# Minibinder mutations against urease accessory protein UreG 2

The target is urease accessory protein UreG 2 from Streptomyces griseus subsp. griseus.

Target sequence: MRHGHPPTDIHHGINQGEPMDDNVLRVGIGGPVGSGKTALIEALVPVLIERGHRPAVITNDIYTQEDAQHVRRTLAGVLEPERVVGVETGACPHTAVRDDPTMNLAAGAEMLERFPDTDTLLYESGGDNLTLTFSPALVDLFLFVLDTAEGEKMPRKRGPGITESDLLVINKIDIAQYVRTDIGIMEADAHRVRDDRPVVLTDCLTGVGIDDIALYLESRRKVLI

Starting binder: MSEKARSLADQIRELSQQFYRDYAEYGAKMSDDEYDAFLKNSGEKLDSLFAQLYASIEADKAQ

A model of the two together, with the target as the first chain:
């Protein structure tokens, strides 16, 4: 008989076995392909730094370091490149953050060891669909990113990212008229299926909505005495 | 809005909707490798179309 695994959420130094003195906010950023998760991180990191936070970024690429390299280039002069690490997930990037977060837990622990001033870990999932979630052993908060090109009826399709994420981001509001999406309907339907959990509208190119995300993260951060 | 920007926006909506239909029909049958290729190919095509749309919008504004 295969002995049951010890609970995988028992990890010293990072997970729920760690006392409250670990003042690191761990944020998962997921969403379907094309929604703009990487652009959101690239818009959010400078705002977090300006507000006095010390973020680090962990990306989940299928076979390459393309997302990590893009983040490093875009944030050159803003974030030390060593604070961006790519995890090569192989076959299934959402499995790496949902079902078996071992590689991401190790990457986060190494980041905190190397940069102990880090107070915010941003995990970017690889692109997926509406079923993406993050293991509670990996993150404290789950942000799910949709975009306006998906259409105003997308929230009605539900799925755990839309219904159960801590914050829903509706990105690319700047092109809503081009893709003929009614943002008002999309936002109202999103609130309805989320029991009015927060929704933020963003344009990552101009920075609209990014301060609201930063304020939300701050409101969820624990204060140590 | 130029005709090019409208055509790109239409293509983006169609591809996004087709992605979800294909996933709903075939997703449970895909191997991990097939699913990763499906995501990568769809994502690359969407990223390219968005880049072209944003470039077209900027070109329209520069006139």
């Amino acid at each position: 008989m295969r002995h049951g695994h010890p609970p995988t959420d028992i990890h010293h130094g990072i997970n729920q076995g760690e006392p409250m003195d670990d003042n690191v906010l761990r944020v998962g950023i997921g969403g379907p392909v094309g929604s703009g998760k990487t652009a959101l991180i690239e818009a959010l990191v400078p705002v977090l730094i300006e507000r006095g936070h010390r973020p680090a970024v962990i990306t989940n690429d299928i076979y390459t370091q393309e997302d990590a390299q893009h983040v490093r280039r875009t944030l050159a002069g803003v974030l030390e490149p060593e604070r961006v690490v790519g995890v090569e997930t192989g076959a299934c990037p959402h499995t790496a953050v949902r079902d078996d977060p071992t590689m991401n837990l190790a990457a986060g622990a190494e980041m905190l060891e190397r940069f102990p001033d880090t107070d915010t870990l941003l995990y970017e999932s690889g692109g997926d669909n509406l079923t993406l979630t993050f293991s509670p052993a990996l993150v404290d908060l789950f942000l799910f990113v949709l975009d306006t090109a998906e259409g105003e009826k997308m929230p009605r399709k539900r799925g755990p990212g839309i219904t159960e994420s801590d914050l829903l981001v509706i990105n690319k509001i700047d092109i809503a008229q081009y893709v003929r999406t009614d943002i008002g309907i999309m936002e109202a339907d999103a609130h309805r299926v989320r029991d009015d959990r927060p929704v933020v509208l963003t344009d990552c190119l101009t920075g609209v909505g990014i301060d609201d995300i930063a304020l939300y993260l701050e409101s969820r951060r624990k204060v140590l005495i | 809005m130029s005709e090019k920007a409208r055509s790109l926006a239409d293509q983006i909506r169609e591809l996004s909707q087709q992605f979800y239909r294909d996933y709903a029909e075939y997703g449970a049958k895909m191997s991990d490798d097939e699913y990763d290729a499906f995501l990568k190919n769809s994502g690359e095509k969407l990223d390219s179309l968005f880049a072209q749309l944003y470039a077209s919008i900027e070109a329209d504004k520069a006139q």

Every structure and binding outcome here is a prediction, with no measurement behind it.

## Ala5Trp + Arg13Met + Asp33Ala + Phe50Trp

In the starting binder, our first baseline, Ala5 rests on target Tyr178, Arg13 hydrogen-bonds to target Val179, Arg180 and Thr181, and Asp33 to target Tyr63. Phe50 lies against target Ala149, Lys172 and Ile175.

This mutant scores far below the baseline and cannot be placed reliably. Two bulky tryptophans may crowd the interface, though lost hydrogen bonds could also matter.

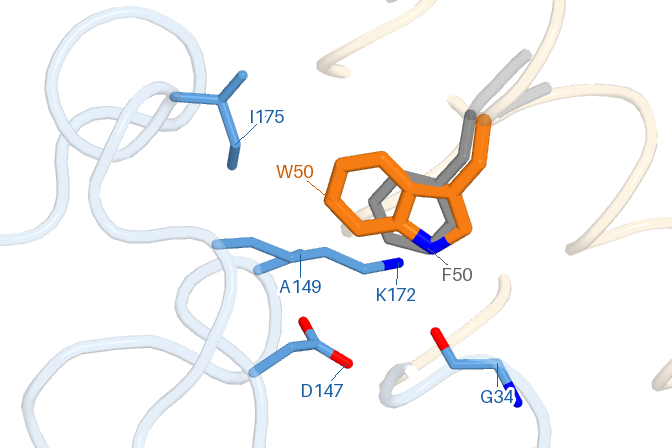
Phe50Trp near target Ala149, Lys172 and Ile175, with the old side chain gray, the new one orange and target residues blue. In every panel, a dashed line is a polar contact in that particular model; the text goes by what most predictions agree on, which may be fewer bonds.

## Met1Leu + Asp32Phe + Asp36Lys + Phe50Glu

Binder Met1 touches target Tyr178, both aspartates touch target Ala91, and Asp36 hydrogen-bonds to the backbone of target Cys92. Phe50 again starts beside target Lys172.

Predicted binding is essentially unchanged, so the baseline stays. The binder shifts: Phe32 spreads over target Ile62, Gly90 and Ala91, Lys36 loses the Cys92 bond, and Glu50 forms a salt bridge with Lys172. Gains and losses may cancel.

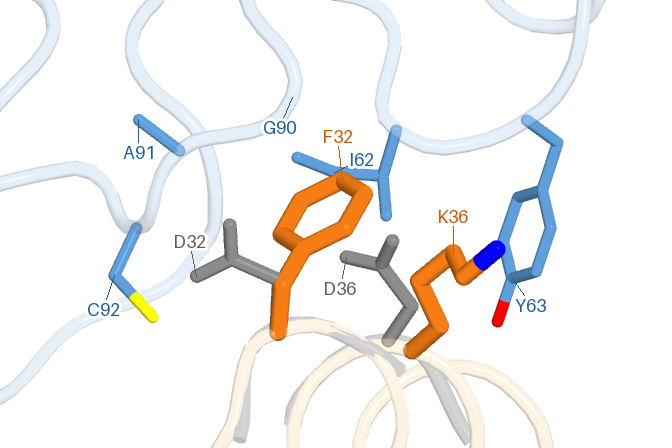
Asp36Lys and Asp32Phe near target Ile62, Tyr63 and Ala91, with the old binder overlaid on the new pose.

## Arg13Ile

On the binder's first helix, Arg13 leans on target Val179 and hydrogen-bonds to target Thr181 and the backbone of Val179 and Arg180.

Predicted affinity increases, and this mutant becomes the baseline. Isoleucine keeps only the Val179 contact. A compact hydrophobic group plausibly suits that valine, while arginine's hydrogen bonds may not repay the cost of shedding water.

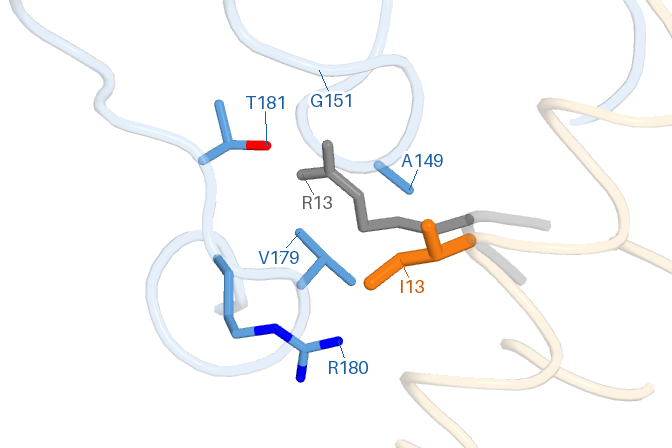
Arg13Ile beside target Val179, Arg180 and Thr181.

## Ala9Met + Tyr35His + Asp36Ile + Leu39Phe

Binder Ala9 sits against target Tyr178. On the second helix, Tyr35 hydrogen-bonds to target Asn129, Asp36 touches target Ile62 and Pro93, and Leu39 nestles among target Val33, Gly127 and Asp128.

Predicted binding is greatly reduced, with no dependable pose, and we keep the baseline. Larger side chains may not fit at position 9 or 39, but neither is tested alone.

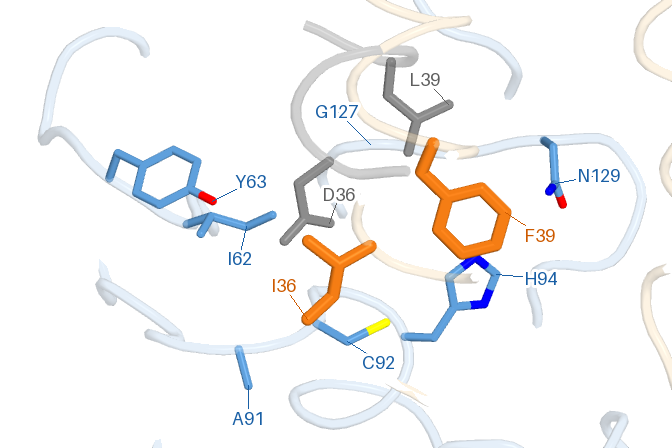
Leu39Phe and Asp36Ile near target Ile62, Cys92 and Gly127.

## Tyr23Asp + Asp32Glu + Glu44Asp + Tyr54Arg

Binder Tyr23 hydrogen-bonds to target Asn129, Asp32 only grazes the target, and Glu44 has no stable contact. Tyr54 hydrogen-bonds to target Asp174 and lies against target Ile175 and Leu205.

The mutant scores slightly above the baseline and replaces it. Asp23 keeps the Asn129 bond, while Arg54 retains Leu205 and forms a salt bridge with Asp174. That pairing may outweigh placing Asp44 near the like charge of target Glu66.

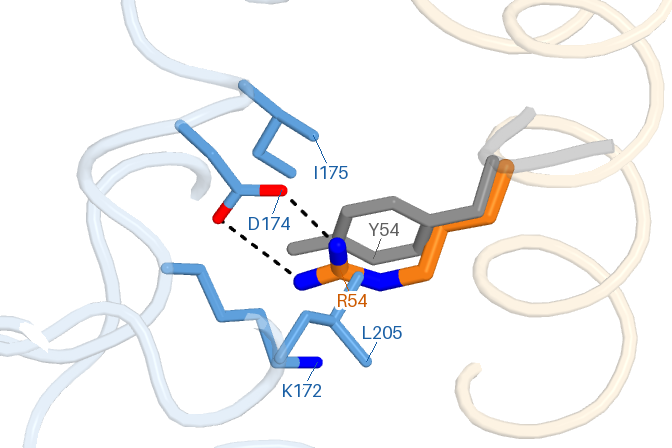
Tyr54Arg beside target Asp174, Ile175 and Leu205.

## Ala9Tyr + Phe19Leu + Leu39Asp + Arg54Val

Here binder Ala9 meets target Tyr178, Phe19 covers target Val33 and Asn129, and Leu39 contacts target Val33, Pro93 and Asp128. Arg54 holds its salt bridge.

This mutant is predicted to bind far worse and is set aside. No trustworthy complex emerges. Burying a carboxylate beside Val33 and the acidic Asp128 is one likely cost among several.

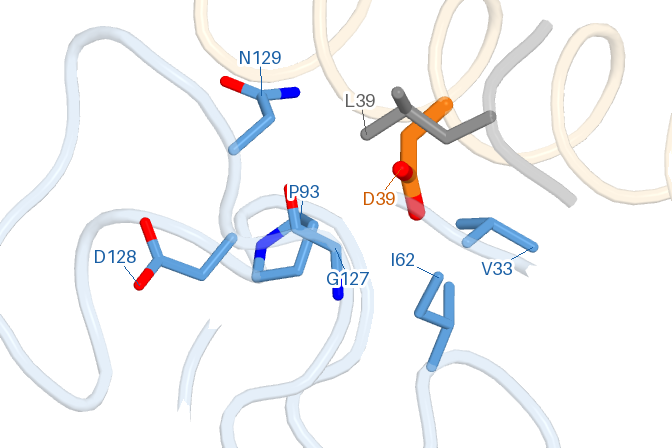
Leu39Asp among target Val33, Pro93 and Asp128.

## Met1Pro + Ala5Thr + Ile12Val + Glu34Gln

Binder Met1 touches target Tyr178 and Ile12 skims target Ala149. Ala5 and Glu34 have no consistent partner in this baseline.

The score hardly moves, and the baseline stands. Pro1 and Thr5 both meet Tyr178, but binder Asp23 loses its bond to target Asn129, perhaps offsetting any gain.

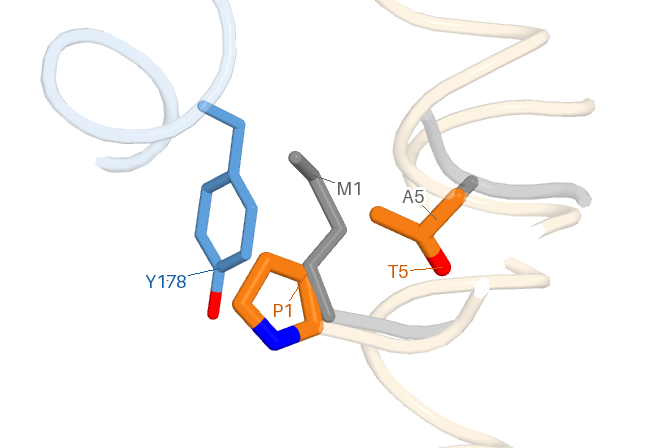
Met1Pro and Ala5Thr beside target Tyr178.

## Ala5Thr + Leu15Thr + Ser16Val + Asp47Asn

These binder residues have little contact: Ser16 brushes target Ala149 and Glu150, Asp47 brushes target Gly34, and Ala5 and Leu15 touch nothing steadily on the target.

Predicted binding is slightly improved, and all four mutations carry forward. Thr5 settles against target Tyr178, and Val16 against Glu150. The modest added packing probably helps, although Thr5 also appeared in the previous, neutral mutant.

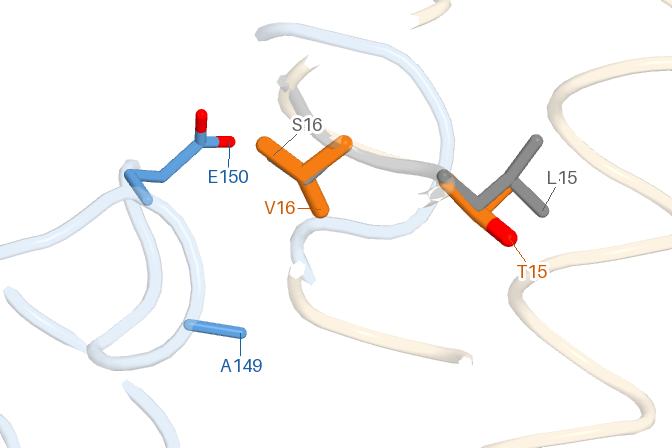
Ser16Val and Leu15Thr with target Ala149 and Glu150.

## Gln17Glu + Tyr20His + Glu34Gln + Arg54Tyr

Binder Tyr20 lies across target Leu130 and Met154 and hydrogen-bonds to target Glu150. Arg54 pairs with target Asp174, while Gln17 and Glu34 lack lasting contacts.

Predicted affinity stays about level, leaving the baseline in place. His20 keeps all three partners, suggesting that another polar ring can serve. Tyr54 trades the salt bridge for a hydrogen bond and wider packing.

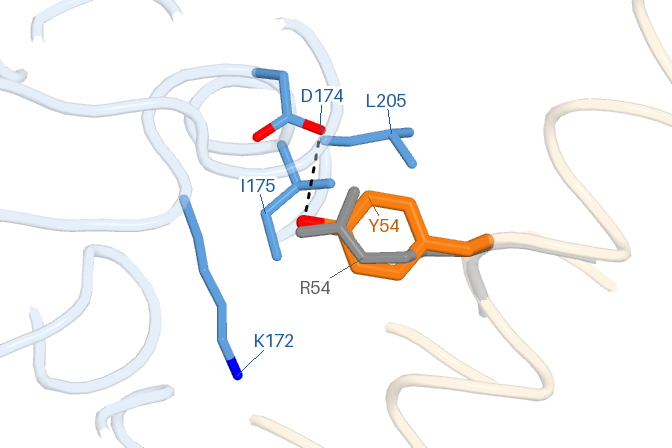
Arg54Tyr near target Asp174, Ile175 and Leu205.

## Asp10Glu + Glu32Ile + Leu39Arg + Arg54Trp

Binder Asp10 and Arg54 form salt bridges with target Arg180 and Asp174, respectively. Glu32 is peripheral, and Leu39 occupies the patch around target Val33.

By the score, this mutant is far inferior, and we drop it. Its pose is uncertain. All three mutants replacing Leu39 have fared badly, which suggests the patch prefers a medium-sized aliphatic group, though each carries other mutations.

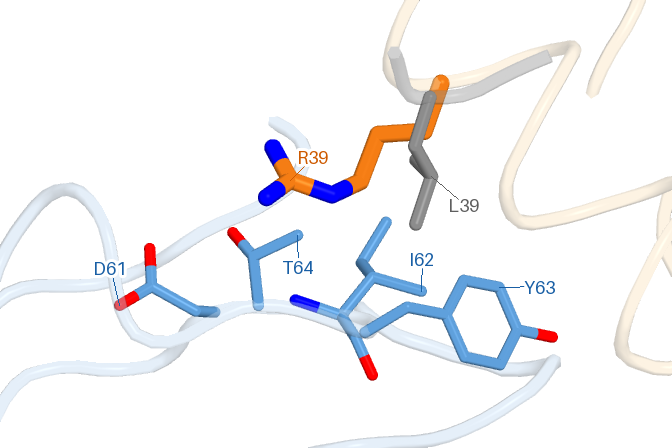
Leu39Arg near target Asp61, Ile62 and Tyr63, with the old binder overlaid on the new pose.

## Asp36Gly

Binder Asp36 touches target Ile62 and hydrogen-bonds to the backbone of target Cys92.

Removing its side chain leaves predicted binding about the same, and the baseline keeps aspartate. Glycine only grazes Ile62 and target Ala91, so the hydrogen bond appears to add little.

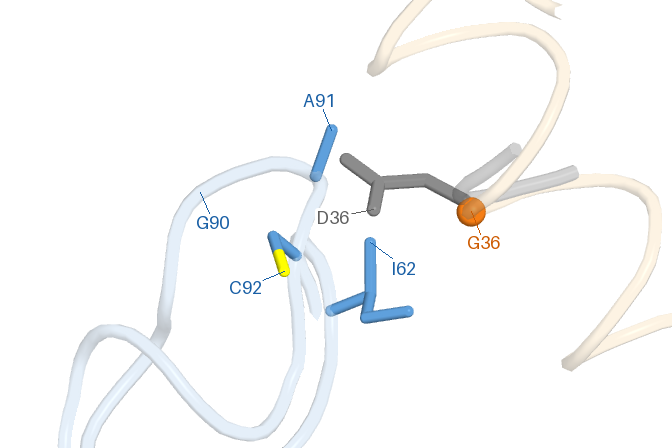
Asp36Gly beside target Ile62, Ala91 and Cys92.

## Glu32Val + Asp36Thr + Leu46Thr + Arg54Trp

Binder Leu46 covers target Val33 and Gly34. Glu32 and Asp36 sit by target Cys92, and Arg54 pairs with target Asp174.

The mutant scores roughly level with the baseline and is not adopted. Thr46 scarcely reaches the target, while Trp54 contacts target Lys172, Ile175 and Leu205 and hydrogen-bonds to Asp174. Packing gained in one place may replace packing lost in another.

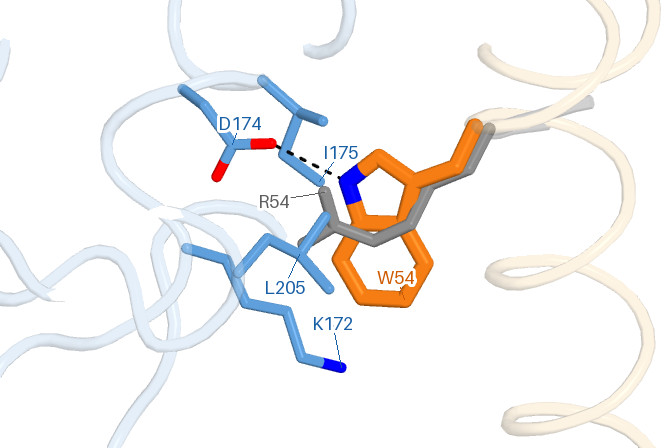
Arg54Trp among target Lys172, Asp174, Ile175 and Leu205.

## Val16Leu + Tyr20Val + Gly43Leu + Arg54Tyr

Binder Val16 and Tyr20 share target Glu150, with the ring also covering target Leu130 and Met154. Gly43 skims target Val33, and Arg54 pairs with target Asp174.

Predicted affinity decreases sharply, so the baseline holds. Val20 loses all the ring's contacts, although Leu16 and Leu43 both find packing. Since Tyr54 was tolerated earlier, the missing ring is a likelier cause, but crowding by the leucines remains possible.

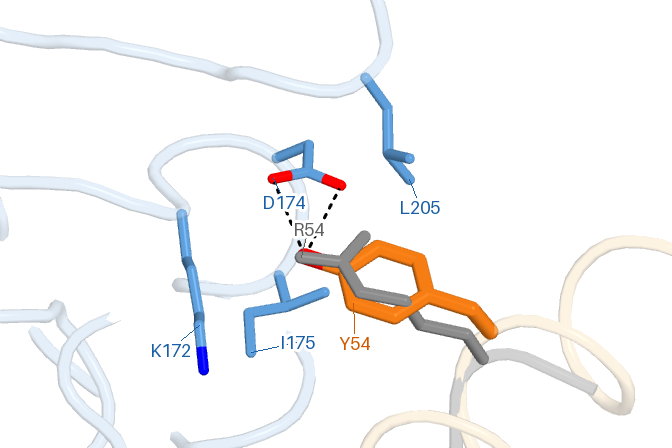
Arg54Tyr with target Lys172, Asp174, Ile175 and Leu205.

## Asp10Glu + Ile13Glu + Val16Gly + Tyr20Asn

Along the binder's first helix, Asp10 pairs with target Arg180, Ile13 meets target Val179, and Val16 and Tyr20 press against target Glu150.

This mutant scores far below the baseline and is discarded. Glu13 takes over the Arg180 salt bridge, but Glu10 and Gly16 lose steady contact, and Asn20 hardly reaches the target. Stripping hydrophobic packing from this helix probably explains the drop.

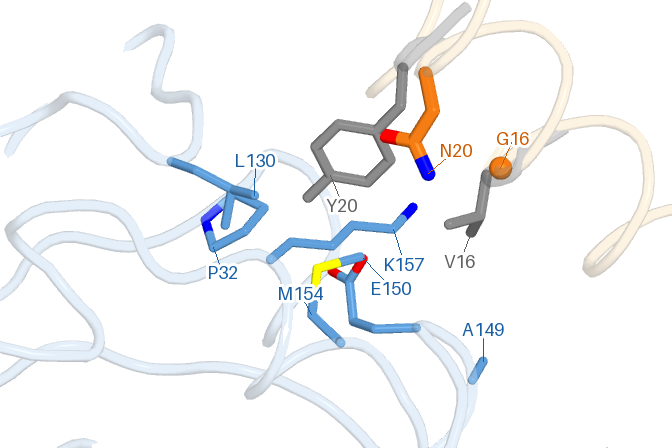
Tyr20Asn and Val16Gly near target Leu130, Glu150 and Met154.

## The mutations carried forward

The best design combines Ala5Thr + Arg13Ile + Leu15Thr + Ser16Val + Tyr23Asp + Asp32Glu + Glu44Asp + Asp47Asn + Tyr54Arg. It is predicted to bind far better than the start, with a confidently modelled interface.

Final binder: MSEKTRSLADQIIETVQQFYRDDAEYGAKMSEDEYDAFLKNSGDKLNSLFAQLRASIEADKAQ

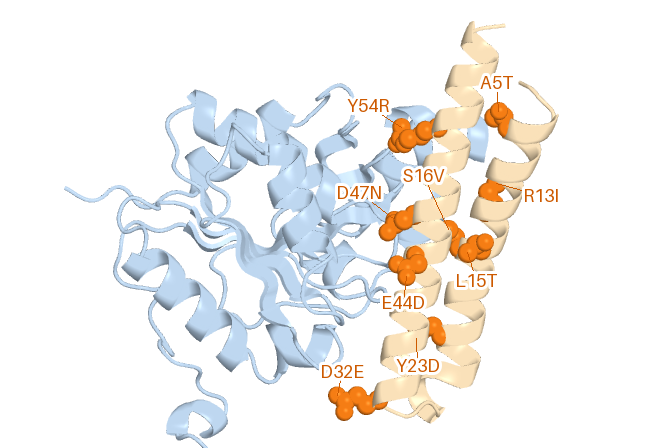
The final complex, with the target pale blue, the binder pale orange and side chains that differ from the start as orange spheres.

On the binder's first helix, the predictions favor isoleucine at 13 against target Val179, the only gain traced to a single mutation. They also favor a polar ring, tyrosine or histidine, at 20 against target Leu130, Glu150 and Met154. More tentatively, small residues suit positions 5 and 9 beside target Tyr178, valine suits 16, and Asp10 complements target Arg180.

On the second helix, they favor keeping Leu39, which joins binder Phe19 and Leu46 around target Val33. Position 54 can engage target Asp174 through arginine, tyrosine or tryptophan, and positions 32 and 36 tolerate varied chemistry.

The predictions argue against charge or extra bulk at 39, large residues at 9 and losing the ring at 20, though each warning rests on mutants with several changes.